# Designing an antibody Fv against CutA

The target is the divalent-cation tolerance protein CutA from a Planctomycetota bacterium.

Target sequence (residues unprefixed): MTTEEHKEQRPTPAPGLAAAQAARLVCTSAPDEATAHRLARDLVQARLAACVQCVPGATSIYRWENAVEEAREVLLSIKTRQEQLEAIAAYLAREHPYDLPELVVLTPESLGAEYLAWLLAETET

Starting Fv (heavy chain H: and light chain L:, each numbered sequentially): VH: EVQLQQSGAELVRPGASVKLSCTASGFSLTLHHIHWVKQRPEQGLEWIGRINSYFGLTEYDPSFQGKATITADTSSNTAYLELSSLTSEDTAVYYCTRLDIRGDRLFAYWGQGTSVTVSS VL: DIQMTQSPASLSASVGETVTITCRASGNIDNYLAWYQQKQGKSPQLLVYNADNLEDGVPSRFSGSGSGTQYSLKINSLQPEDFGSYYCQHYNYRPPFTFGGGTKLEVK

Folding the sequences together gives this model.
């Protein structure tokens, strides 16, 4: 007789995990840490994001105007919900220093159940 | 190749309006902001404003509020600067420019300029 | 709004001399500063971006420096083609992206 799982007539969902629901990740980048932190603080303060991770030290190699260019960037990972995506895009259009900033949206397969609940609560419209 | 082709010289009377054009080639206006810059004869450069044509967003230097109106027609890939209530202080060359930031890099492209002369 | 104060307004120099032009911002612009050269009757051309990075094709006798609110353009060993007007501009994310008043560099 197993301890906890034998007590149920059918298995519970995988413990600690939930499907994404409205949760989304948004990737963007900034030219420096000061810009990344400004964007991150604005997004969290406006409740457009529950959390923004800023990761310095990226080297971006890209084609621009028929040349291969290189830049150092700070990556931003924006933890948000589907309903805030349009507002995030509009915010970046106004406040991001690039004319064409990275804007990549990902749907996670699953999240920690309590983390998901917190994320959705902090990004409530 | 990125190019900004501006409309021809204008001779206009005080109190009239004028609308200058800046046609982009080699890129889409919906992906890049267009800025406008004024240069009076023998004088420096003054930033007027910019347009994000995809979102319909404009920004102006406060000194040009009410004087300048920046618009764009994305179907013709053309930005416009309209100047109203013209005075002799509006006699200048007007440039359109594309100023892109990417990382620590700036890409700058300038039109050839349009001369506006306000004369009675 | 950020105001750019550029000096000197004019400068006379001879071929082979070294000159320095300065720009002061009324607030921190985080090295988002460009330098332009403008020859008579022509559009401005980018020389330096991000305070100290030379645009491709710009001769190495040009150099930019500075940080915060204080910036300089230095031209070592002037050549005949270097005479003309020079402008700084800030582009620190929020407009207006104002220019300095300019420096007219004339042959002595």
């Amino acid at each position: 007789m197993t301890t906890e799982e034998h007590k149920e007539q059918r298995p519970t969902p995988a413990p600690g995990l939930a499907a994404a629901q409205a949760a989304r990740l948004v990737c963007t980048s900034a030219p420096d840490e000061a810009t990344a932190h400004r964007l991150a603080r604005d997004l969290v303060q406006a409740r457009l994001a529950a959390c923004v991770q800023c990761v310095p030290g990226a080297t971006s190699i890209y084609r621009w105007e028929n040349a291969v260019e290189e830049a150092r960037e700070v990556l931003l990972s924006i933890k948000t919900r589907q309903e805030q995506l349009e507002a995030i895009a509009a915010y970046l259009a106004r406040e991001h220093p690039y004319d064409l900033p990275e804007l990549v949206v990902l749907t996670p397969e699953s999240l920690g159940a309590e983390y998901l609940a917190w994320l959705l609560a902090e990004t409530e419209t | 190749e990125v190019q900004l082709q501006q409309s021809g010289a204008e001779l206009v009377r005080p109190g009239a309006s004028v609308k200058l054009s800046c046609t982009a080639s080699g890129f889409s206006l919906t992906l890049h902001h267009i800025h406008w810059v004024k240069q009076r004869p023998e004088q420096g450069l003054e930033w007027i404003g910019r347009i994000n044509s995809y979102f319909g967003l404009t920004e102006y230097d406060p000194s040009f509020q009410g004087k300048a109106t920046i618009t764009a027609d994305t179907s013709s890939n053309t930005a416009y600067l309209e100047l109203s209530s013209l005075t002799s202080e509006d006699t200048a060359v007007y440039y359109c420019t594309r100023l892109d930031i990417r990382g620590d890099r700036l890409f700058a492209y300038w039109g050839q300029g349009t001369s506006v002369t306000v004369s009675s | 709004d950020i105001q750019m104060t550029q000096s000197p307004a004019s400068l006379s120099a001879s071929v082979g001399e070294t000159v320095t032009i300065t720009c002061r911002a009324s607030g921190n612009i985080d090295n988002y500063l460009a330098w332009y050269q403008q020859k008579q009757g022509k559009s401005p051309q980018l020389l330096v971006y991000n305070a100290d990075n030379l645009e491709d094709g710009v001769p190495s006798r040009f150099s930019g420096s500075g940080s915060g609110t204080q910036y300089s353009l230095k031209i070592n060993s002037l050549q005949p083609e270097d005479f003309g007007s020079y402008y700084c501009q800030h582009y620190n994310y929020r407009p207006p992206f104002t220019f300095g008043g300019g420096t007219k560099l004339e042959v002595k």

All structures and effects on binding described here are computed predictions, not laboratory measurements.

## Candidate 1: H:Leu99Pro and L:Arg94Gly

Together, H:Leu99Pro and L:Arg94Gly sharply weaken predicted affinity. In the starting design, H:Leu99 in CDR-H3 only grazes the target's Asp99, while L:Arg94 in CDR-L3 forms a salt bridge with its Glu95. The mutant cannot be placed reliably on the target. Proline may distort the heavy loop, or glycine may loosen the light one, but their effects cannot be separated here. Neither is kept.

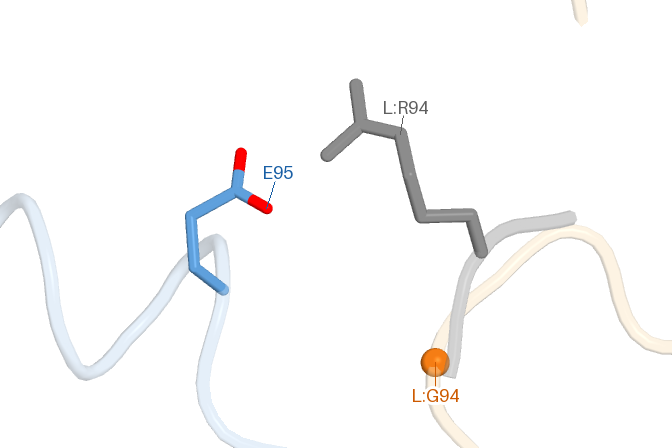
L:Arg94Gly beside the target's Glu95, with the old side chain in gray, the new residue in orange and the target in blue. Dashes in these pictures mark polar contacts in a single prediction; a bond that most other predictions lack is treated as absent in the text.

## Candidate 2: H:Phe107Leu

Relative to the starting design, H:Phe107Leu makes the predicted interaction much weaker. The phenylalanine, in CDR-H3, rests against the target's Trp64 and Glu69, and with leucine no convincing complex emerges. Leucine is also hydrophobic, so the site probably needs the broad, flat face of a ring. The mutation is dropped.

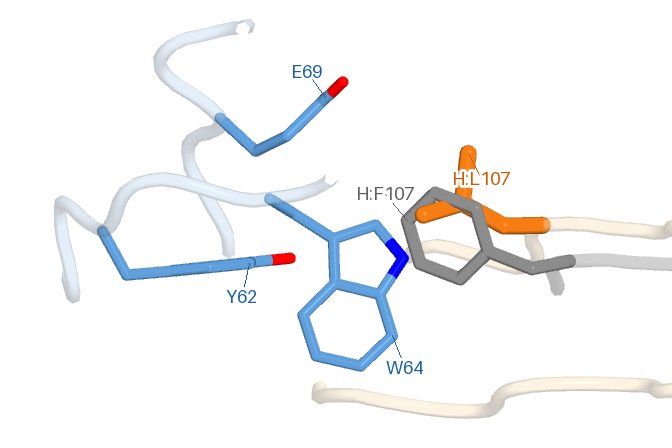
H:Phe107Leu with the target's Tyr62, Trp64 and Glu69.

## Candidate 3: H:Arg102Gln and H:Phe107Tyr

Should the binder carry both H:Arg102Gln and H:Phe107Tyr, its affinity is expected to fall. H:Arg102, also in CDR-H3, lies against the target's Tyr62 and hydrogen-bonds to the backbone of its Leu100. Glutamine is shorter and uncharged, while tyrosine adds a hydroxyl to the ring beside the target's Trp64. The mutant's placement is too uncertain to reveal new contacts, and the starting design stays.

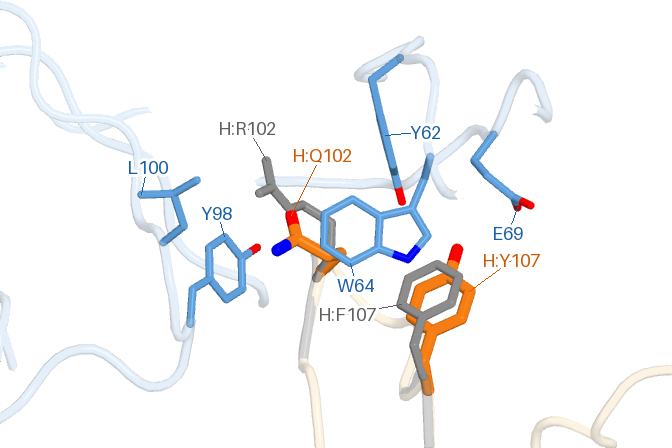
H:Arg102Gln and H:Phe107Tyr among the target's Tyr62, Trp64, Glu69, Tyr98 and Leu100.

## Candidate 4: H:Phe107Tyr

On its own, H:Phe107Tyr improves predicted affinity. The ring still sits against the target's Trp64 and Glu69, and the residue now hydrogen-bonds to Tyr62 and Glu69. Nearby, H:Arg102 gains a salt bridge with the target's Glu73.

Tyrosine seems to suit this partly aromatic, partly polar patch because it adds a hydroxyl without giving up the ring. The result also points to glutamine as the problem in candidate 3. This becomes the best design so far.

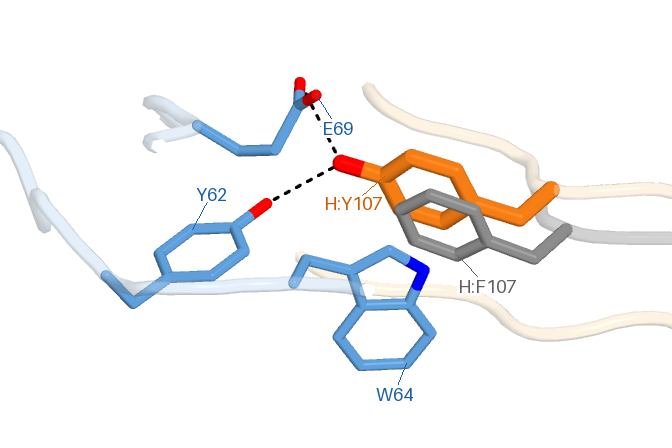
H:Phe107Tyr with the target's Tyr62, Trp64 and Glu69.

## Candidate 5: H:Asp104Met

Compared with the best design so far, H:Asp104Met makes the modelled interaction neither stronger nor weaker. The CDR-H3 aspartate only brushes the target's Ala71 and Arg72, and methionine makes similarly faint contact with its Pro31. The target's Glu69 loses its salt bridge with H:Arg105 and its hydrogen bond with H:Tyr107, and the contacts do not explain why that costs so little. Aspartate stays.

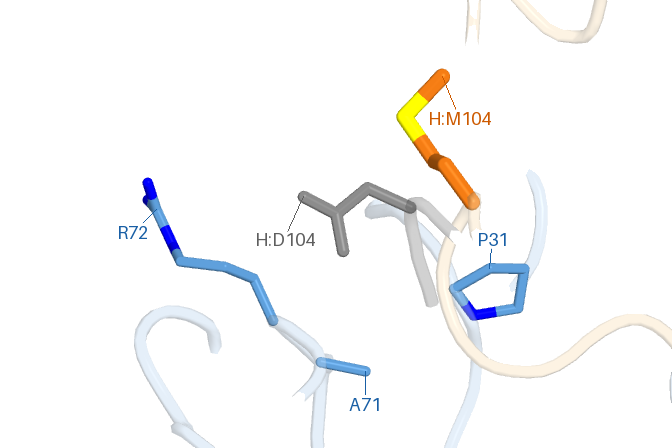
H:Asp104Met with the target's Pro31, Ala71 and Arg72.

## Candidate 6: H:Arg105Asn

If the binder carries H:Arg105Asn, its predicted affinity rises. This CDR-H3 position trades a salt bridge with the target's Glu69 for hydrogen bonds to its Tyr62 and the backbone of its Glu70. Elsewhere, H:Asp104 gains a hydrogen bond to the target's Arg72 backbone, and H:Tyr109 gains one to its Glu65.

A short amide may let the loop settle closer to this target strand than a long arginine allows. The mutation is carried forward alongside H:Phe107Tyr.

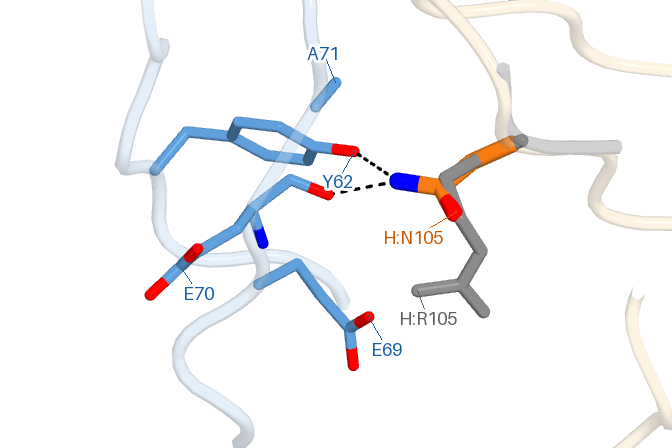
H:Arg105Asn with the target's Tyr62, Glu69, Glu70 and Ala71.

## Candidate 7: H:Phe55Tyr

H:Phe55Tyr leaves predicted affinity about where it is. Either ring at this CDR-H2 position leans on Ala93 in a target helix. The added hydroxyl finds no partner, and the hydrogen bond between H:Tyr109 and the target's Glu65 disappears. Phenylalanine is retained.

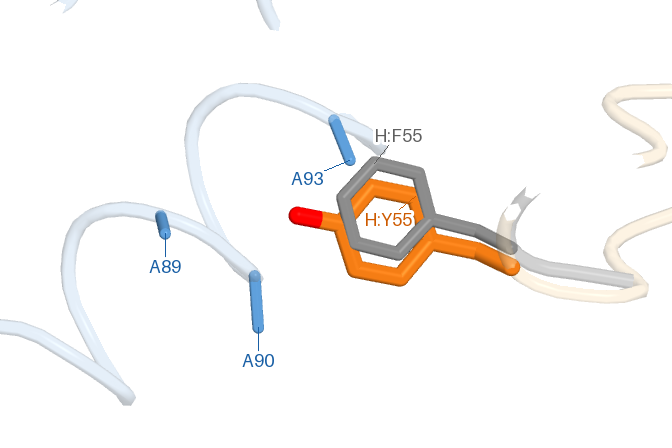
H:Phe55Tyr beside the target's Ala89, Ala90 and Ala93.

## Candidate 8: H:Gly103Pro

Relative to the best design so far, H:Gly103Pro makes the computed interaction far weaker. The backbone of this CDR-H3 glycine hydrogen-bonds to the target's Tyr98, whereas the proline version finds no dependable fit. Proline lacks a backbone NH, adds bulk and restricts how the loop can turn, and any of these could be responsible. Glycine stays.

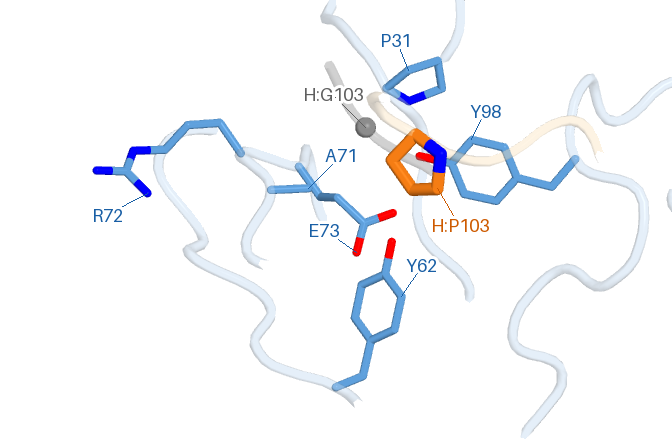
H:Gly103Pro among the target's Pro31, Tyr62, Ala71, Arg72, Glu73 and Tyr98.

## Candidate 9: H:Arg102Tyr

Should the binder carry H:Arg102Tyr, its affinity is predicted to hold steady. Arginine lies against the target's Tyr62 and Tyr98, pairs with its Glu73 and hydrogen-bonds to its Leu100 backbone. Tyrosine loses that backbone bond but keeps the aromatic neighbors, adds packing against Ala71 and Glu73, and replaces the salt bridge with a hydrogen bond.

Positive charge therefore looks dispensable if a large side chain with a polar tip fills the space. With no clear gain, arginine remains.

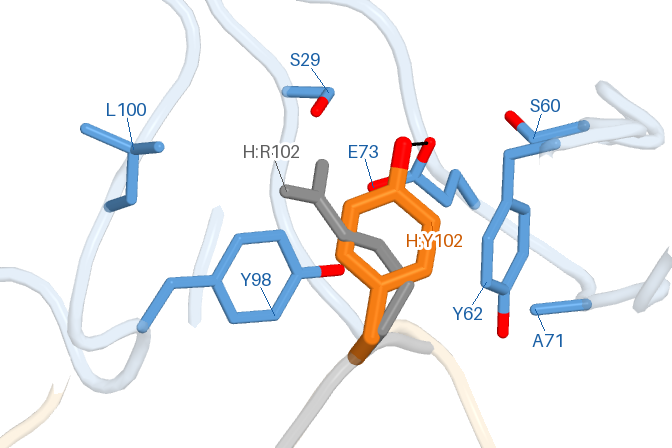
H:Arg102Tyr with the target's Tyr62, Ala71, Glu73, Tyr98 and Leu100.

## Candidate 10: H:Leu99Ile and L:Tyr32Phe

Combining H:Leu99Ile with L:Tyr32Phe leaves modelled affinity essentially unchanged. Isoleucine, like leucine, hardly reaches the target's Asp99. In CDR-L1, phenylalanine preserves the ring's contact with the target's Pro31 and Asp32 but gives up the hydrogen bond to Asp32. That bond seems to matter little, unless the mutations offset each other. Neither is adopted.

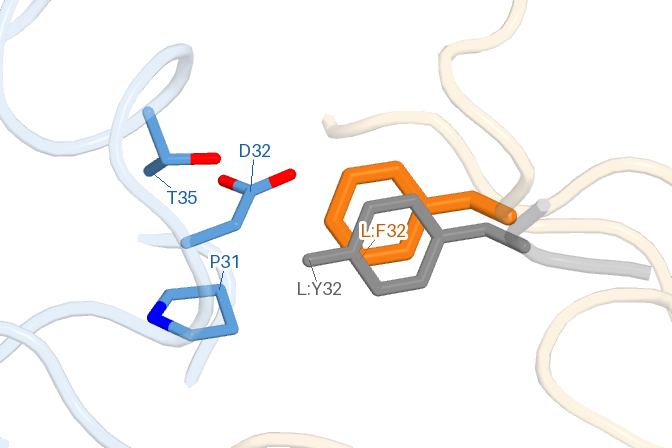
L:Tyr32Phe beside the target's Pro31, Asp32 and Thr35.

## Candidate 11: H:Arg102Gly

Against the best design so far, H:Arg102Gly makes the predicted interaction much weaker. Glycine removes the whole side chain that reaches the target's Tyr62, Tyr98 and Glu73, and no trustworthy binding arrangement remains. An unfilled space and a floppier loop are both plausible causes. The mutation is discarded.

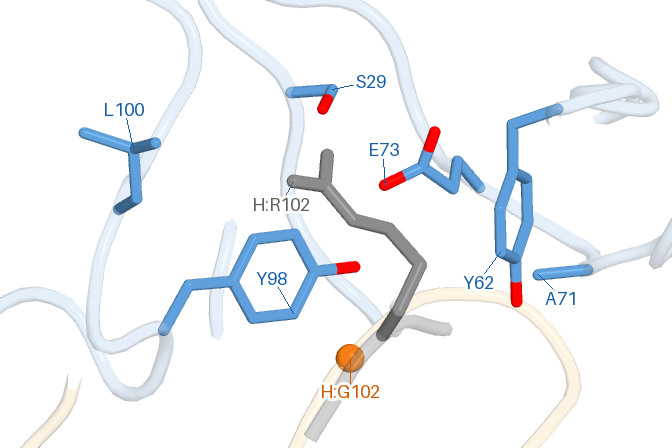
H:Arg102Gly laid onto the earlier design's pose, with the target's Tyr62, Glu73, Tyr98 and Leu100.

## Candidate 12: H:Arg102Ile

With H:Arg102Ile, the binder's affinity is expected to fall steeply. The complex is again too uncertain to show what replaces arginine's contacts. Isoleucine is short, branched near the backbone and nonpolar, so it probably cannot both span the target's tyrosines and engage its Glu73, as arginine and tyrosine do. Glutamine's showing in candidate 3 suggests that a polar tip alone is not enough either. Arginine stays.

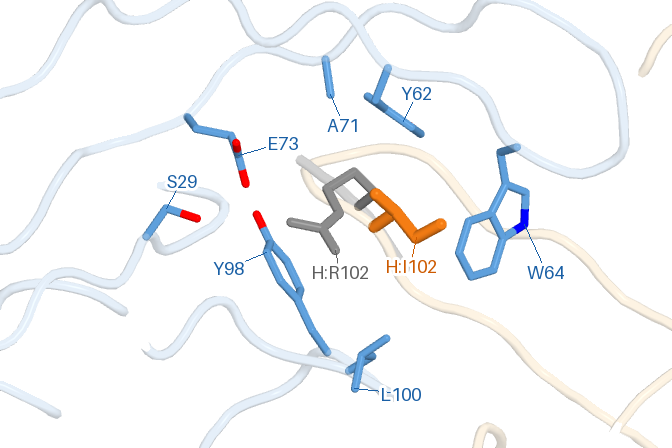
H:Arg102Ile with the target's Tyr62, Trp64, Glu73, Tyr98 and Leu100.

## Candidate 13: H:Asp104Pro

H:Asp104Pro greatly weakens predicted affinity. In the best design so far, aspartate hydrogen-bonds to the backbone of the target's Arg72, and with proline the binder has no well-defined position. Since methionine is tolerated here in an earlier design, proline's constraint on the loop is a likelier cause than the missing charge. It is not kept.

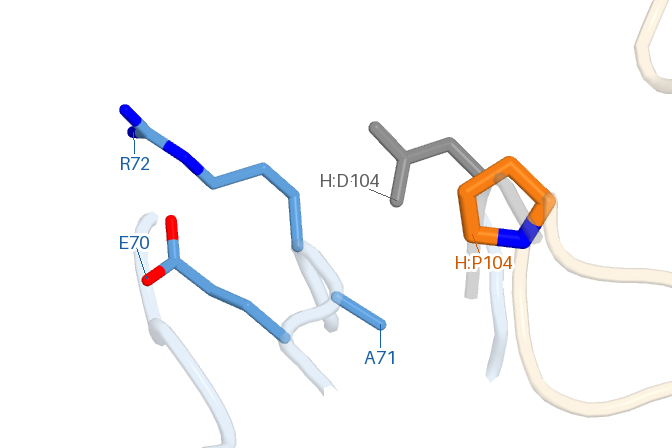
H:Asp104Pro beside the target's Glu70, Ala71 and Arg72.

## Candidate 14: L:Tyr93Gly

Relative to the best design so far, L:Tyr93Gly makes little difference to the predicted strength of binding. The CDR-L3 tyrosine rests on the target's Arg38, while glycine only skims its Arg38 and Pro97. Losing a whole ring so cheaply suggests that this contact contributes little. Tyrosine is retained.

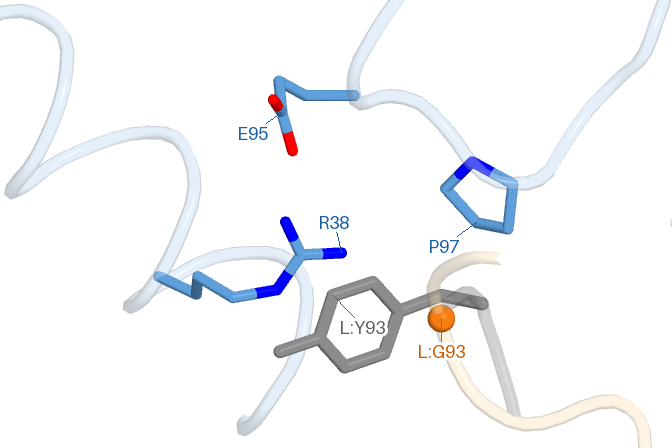
L:Tyr93Gly with the target's Arg38, Glu95 and Pro97.

## Candidate 15: H:Leu57Val

Should the binder carry H:Leu57Val, its computed affinity falls. Leucine reaches from CDR-H2 to Ala93 on the target's helix, whereas valine makes no consistent contact with the target. Being a carbon shorter, it probably cannot bridge the gap. Leucine stays.

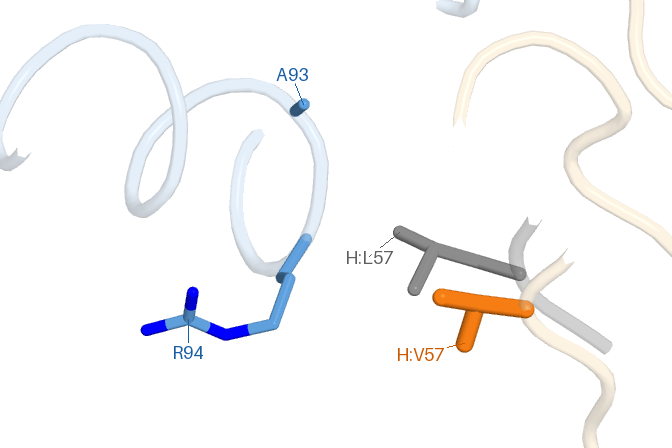
H:Leu57Val beside the target's Ala93 and Arg94.

## Candidate 16: H:Asp104Glu

H:Asp104Glu improves predicted affinity. Glutamate keeps the hydrogen bond to the backbone of the target's Arg72, adds a salt bridge with that residue's side chain and settles against the neighboring Ala71. The charge is unchanged, so the benefit likely comes from the extra methylene, which brings the carboxylate within reach of the arginine. This is the new best design so far.

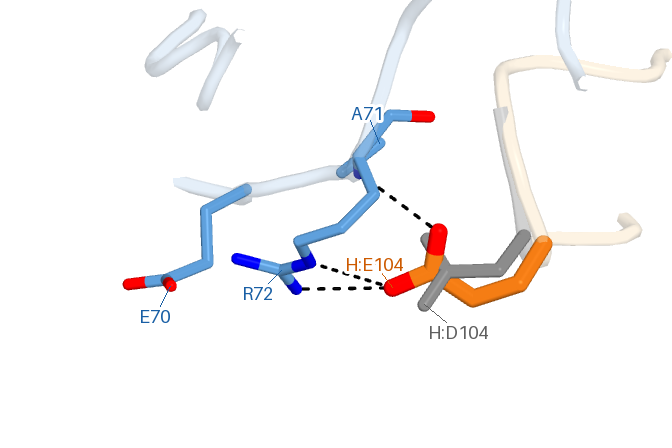
H:Asp104Glu beside the target's Glu70, Ala71 and Arg72.

## Candidate 17: H:Tyr109His and L:Arg94Pro

Compared with the best design so far, H:Tyr109His and L:Arg94Pro together make the predicted interaction stronger. At the end of CDR-H3, H:Tyr109 is by now hydrogen-bonded to the target's Trp64, and histidine bonds to its Glu65 instead.

The light-chain proline gives up the salt bridge with the target's Glu95 and has no lasting contact of its own. Its neighbor L:Tyr93, however, leaves the target's Arg38 to lie against Glu95 and His96 and hydrogen-bond to the backbone of the target's Arg94. Proline may reshape CDR-L3 in a way that repositions this ring, but neither mutation is tested alone, so the credit belongs to the pair. Both are kept.

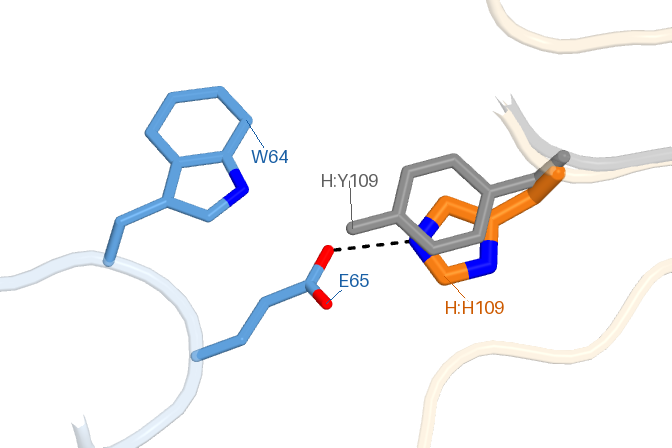
H:Tyr109His with the target's Trp64 and Glu65.

## The final design

Candidate 17 is the best overall and is predicted to bind far better than the starting design. It carries H:Asp104Glu, H:Arg105Asn, H:Phe107Tyr, H:Tyr109His and L:Arg94Pro.

Final sequence: VH: EVQLQQSGAELVRPGASVKLSCTASGFSLTLHHIHWVKQRPEQGLEWIGRINSYFGLTEYDPSFQGKATITADTSSNTAYLELSSLTSEDTAVYYCTRLDIRGENLYAHWGQGTSVTVSS VL: DIQMTQSPASLSASVGETVTITCRASGNIDNYLAWYQQKQGKSPQLLVYNADNLEDGVPSRFSGSGSGTQYSLKINSLQPEDFGSYYCQHYNYPPPFTFGGGTKLEVK

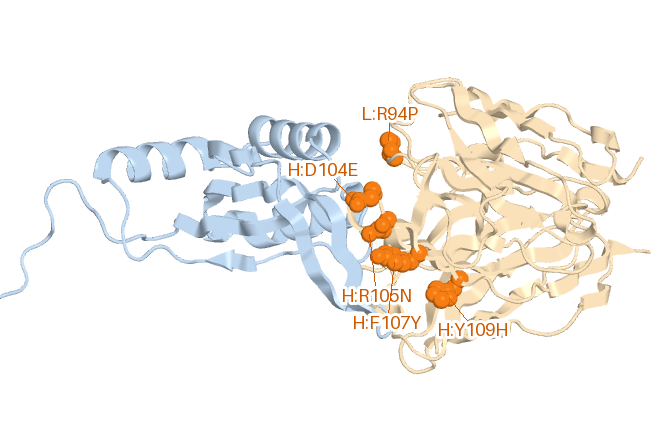
The final complex, with the target in pale blue, the binder in pale orange and the side chains that differ from the start as orange spheres.

## What CutA wants from a binder

The predictions favor an interface led by CDR-H3, which covers the target's aromatic Tyr62, Trp64 and Tyr98 and follows its strand from Glu69 to Glu73. At H:107 they prefer tyrosine, which offers both a ring and a hydroxyl. At H:102 they want a large side chain with a polar tip, either arginine or tyrosine. In the final complex, that arginine retains only its packing against the target's tyrosines. Along the strand, length seems to matter as well as charge, with glutamate preferred to aspartate at H:104 and compact asparagine to arginine at H:105.

Around this core, H:His33 hydrogen-bonds to the target's Asp99 and H:Arg98 pairs with its Glu65, though neither position is varied. The predictions favor leucine's reach at H:57, and histidine at H:109 together with proline at L:94. Either phenylalanine or tyrosine serves at H:55.

They disfavor replacing the H:107 ring with leucine, shortening H:57 to valine, and putting glycine, isoleucine or glutamine at H:102. They also argue against proline at H:103 or H:104, where the loop meets the target closely and appears to need its backbone freedom.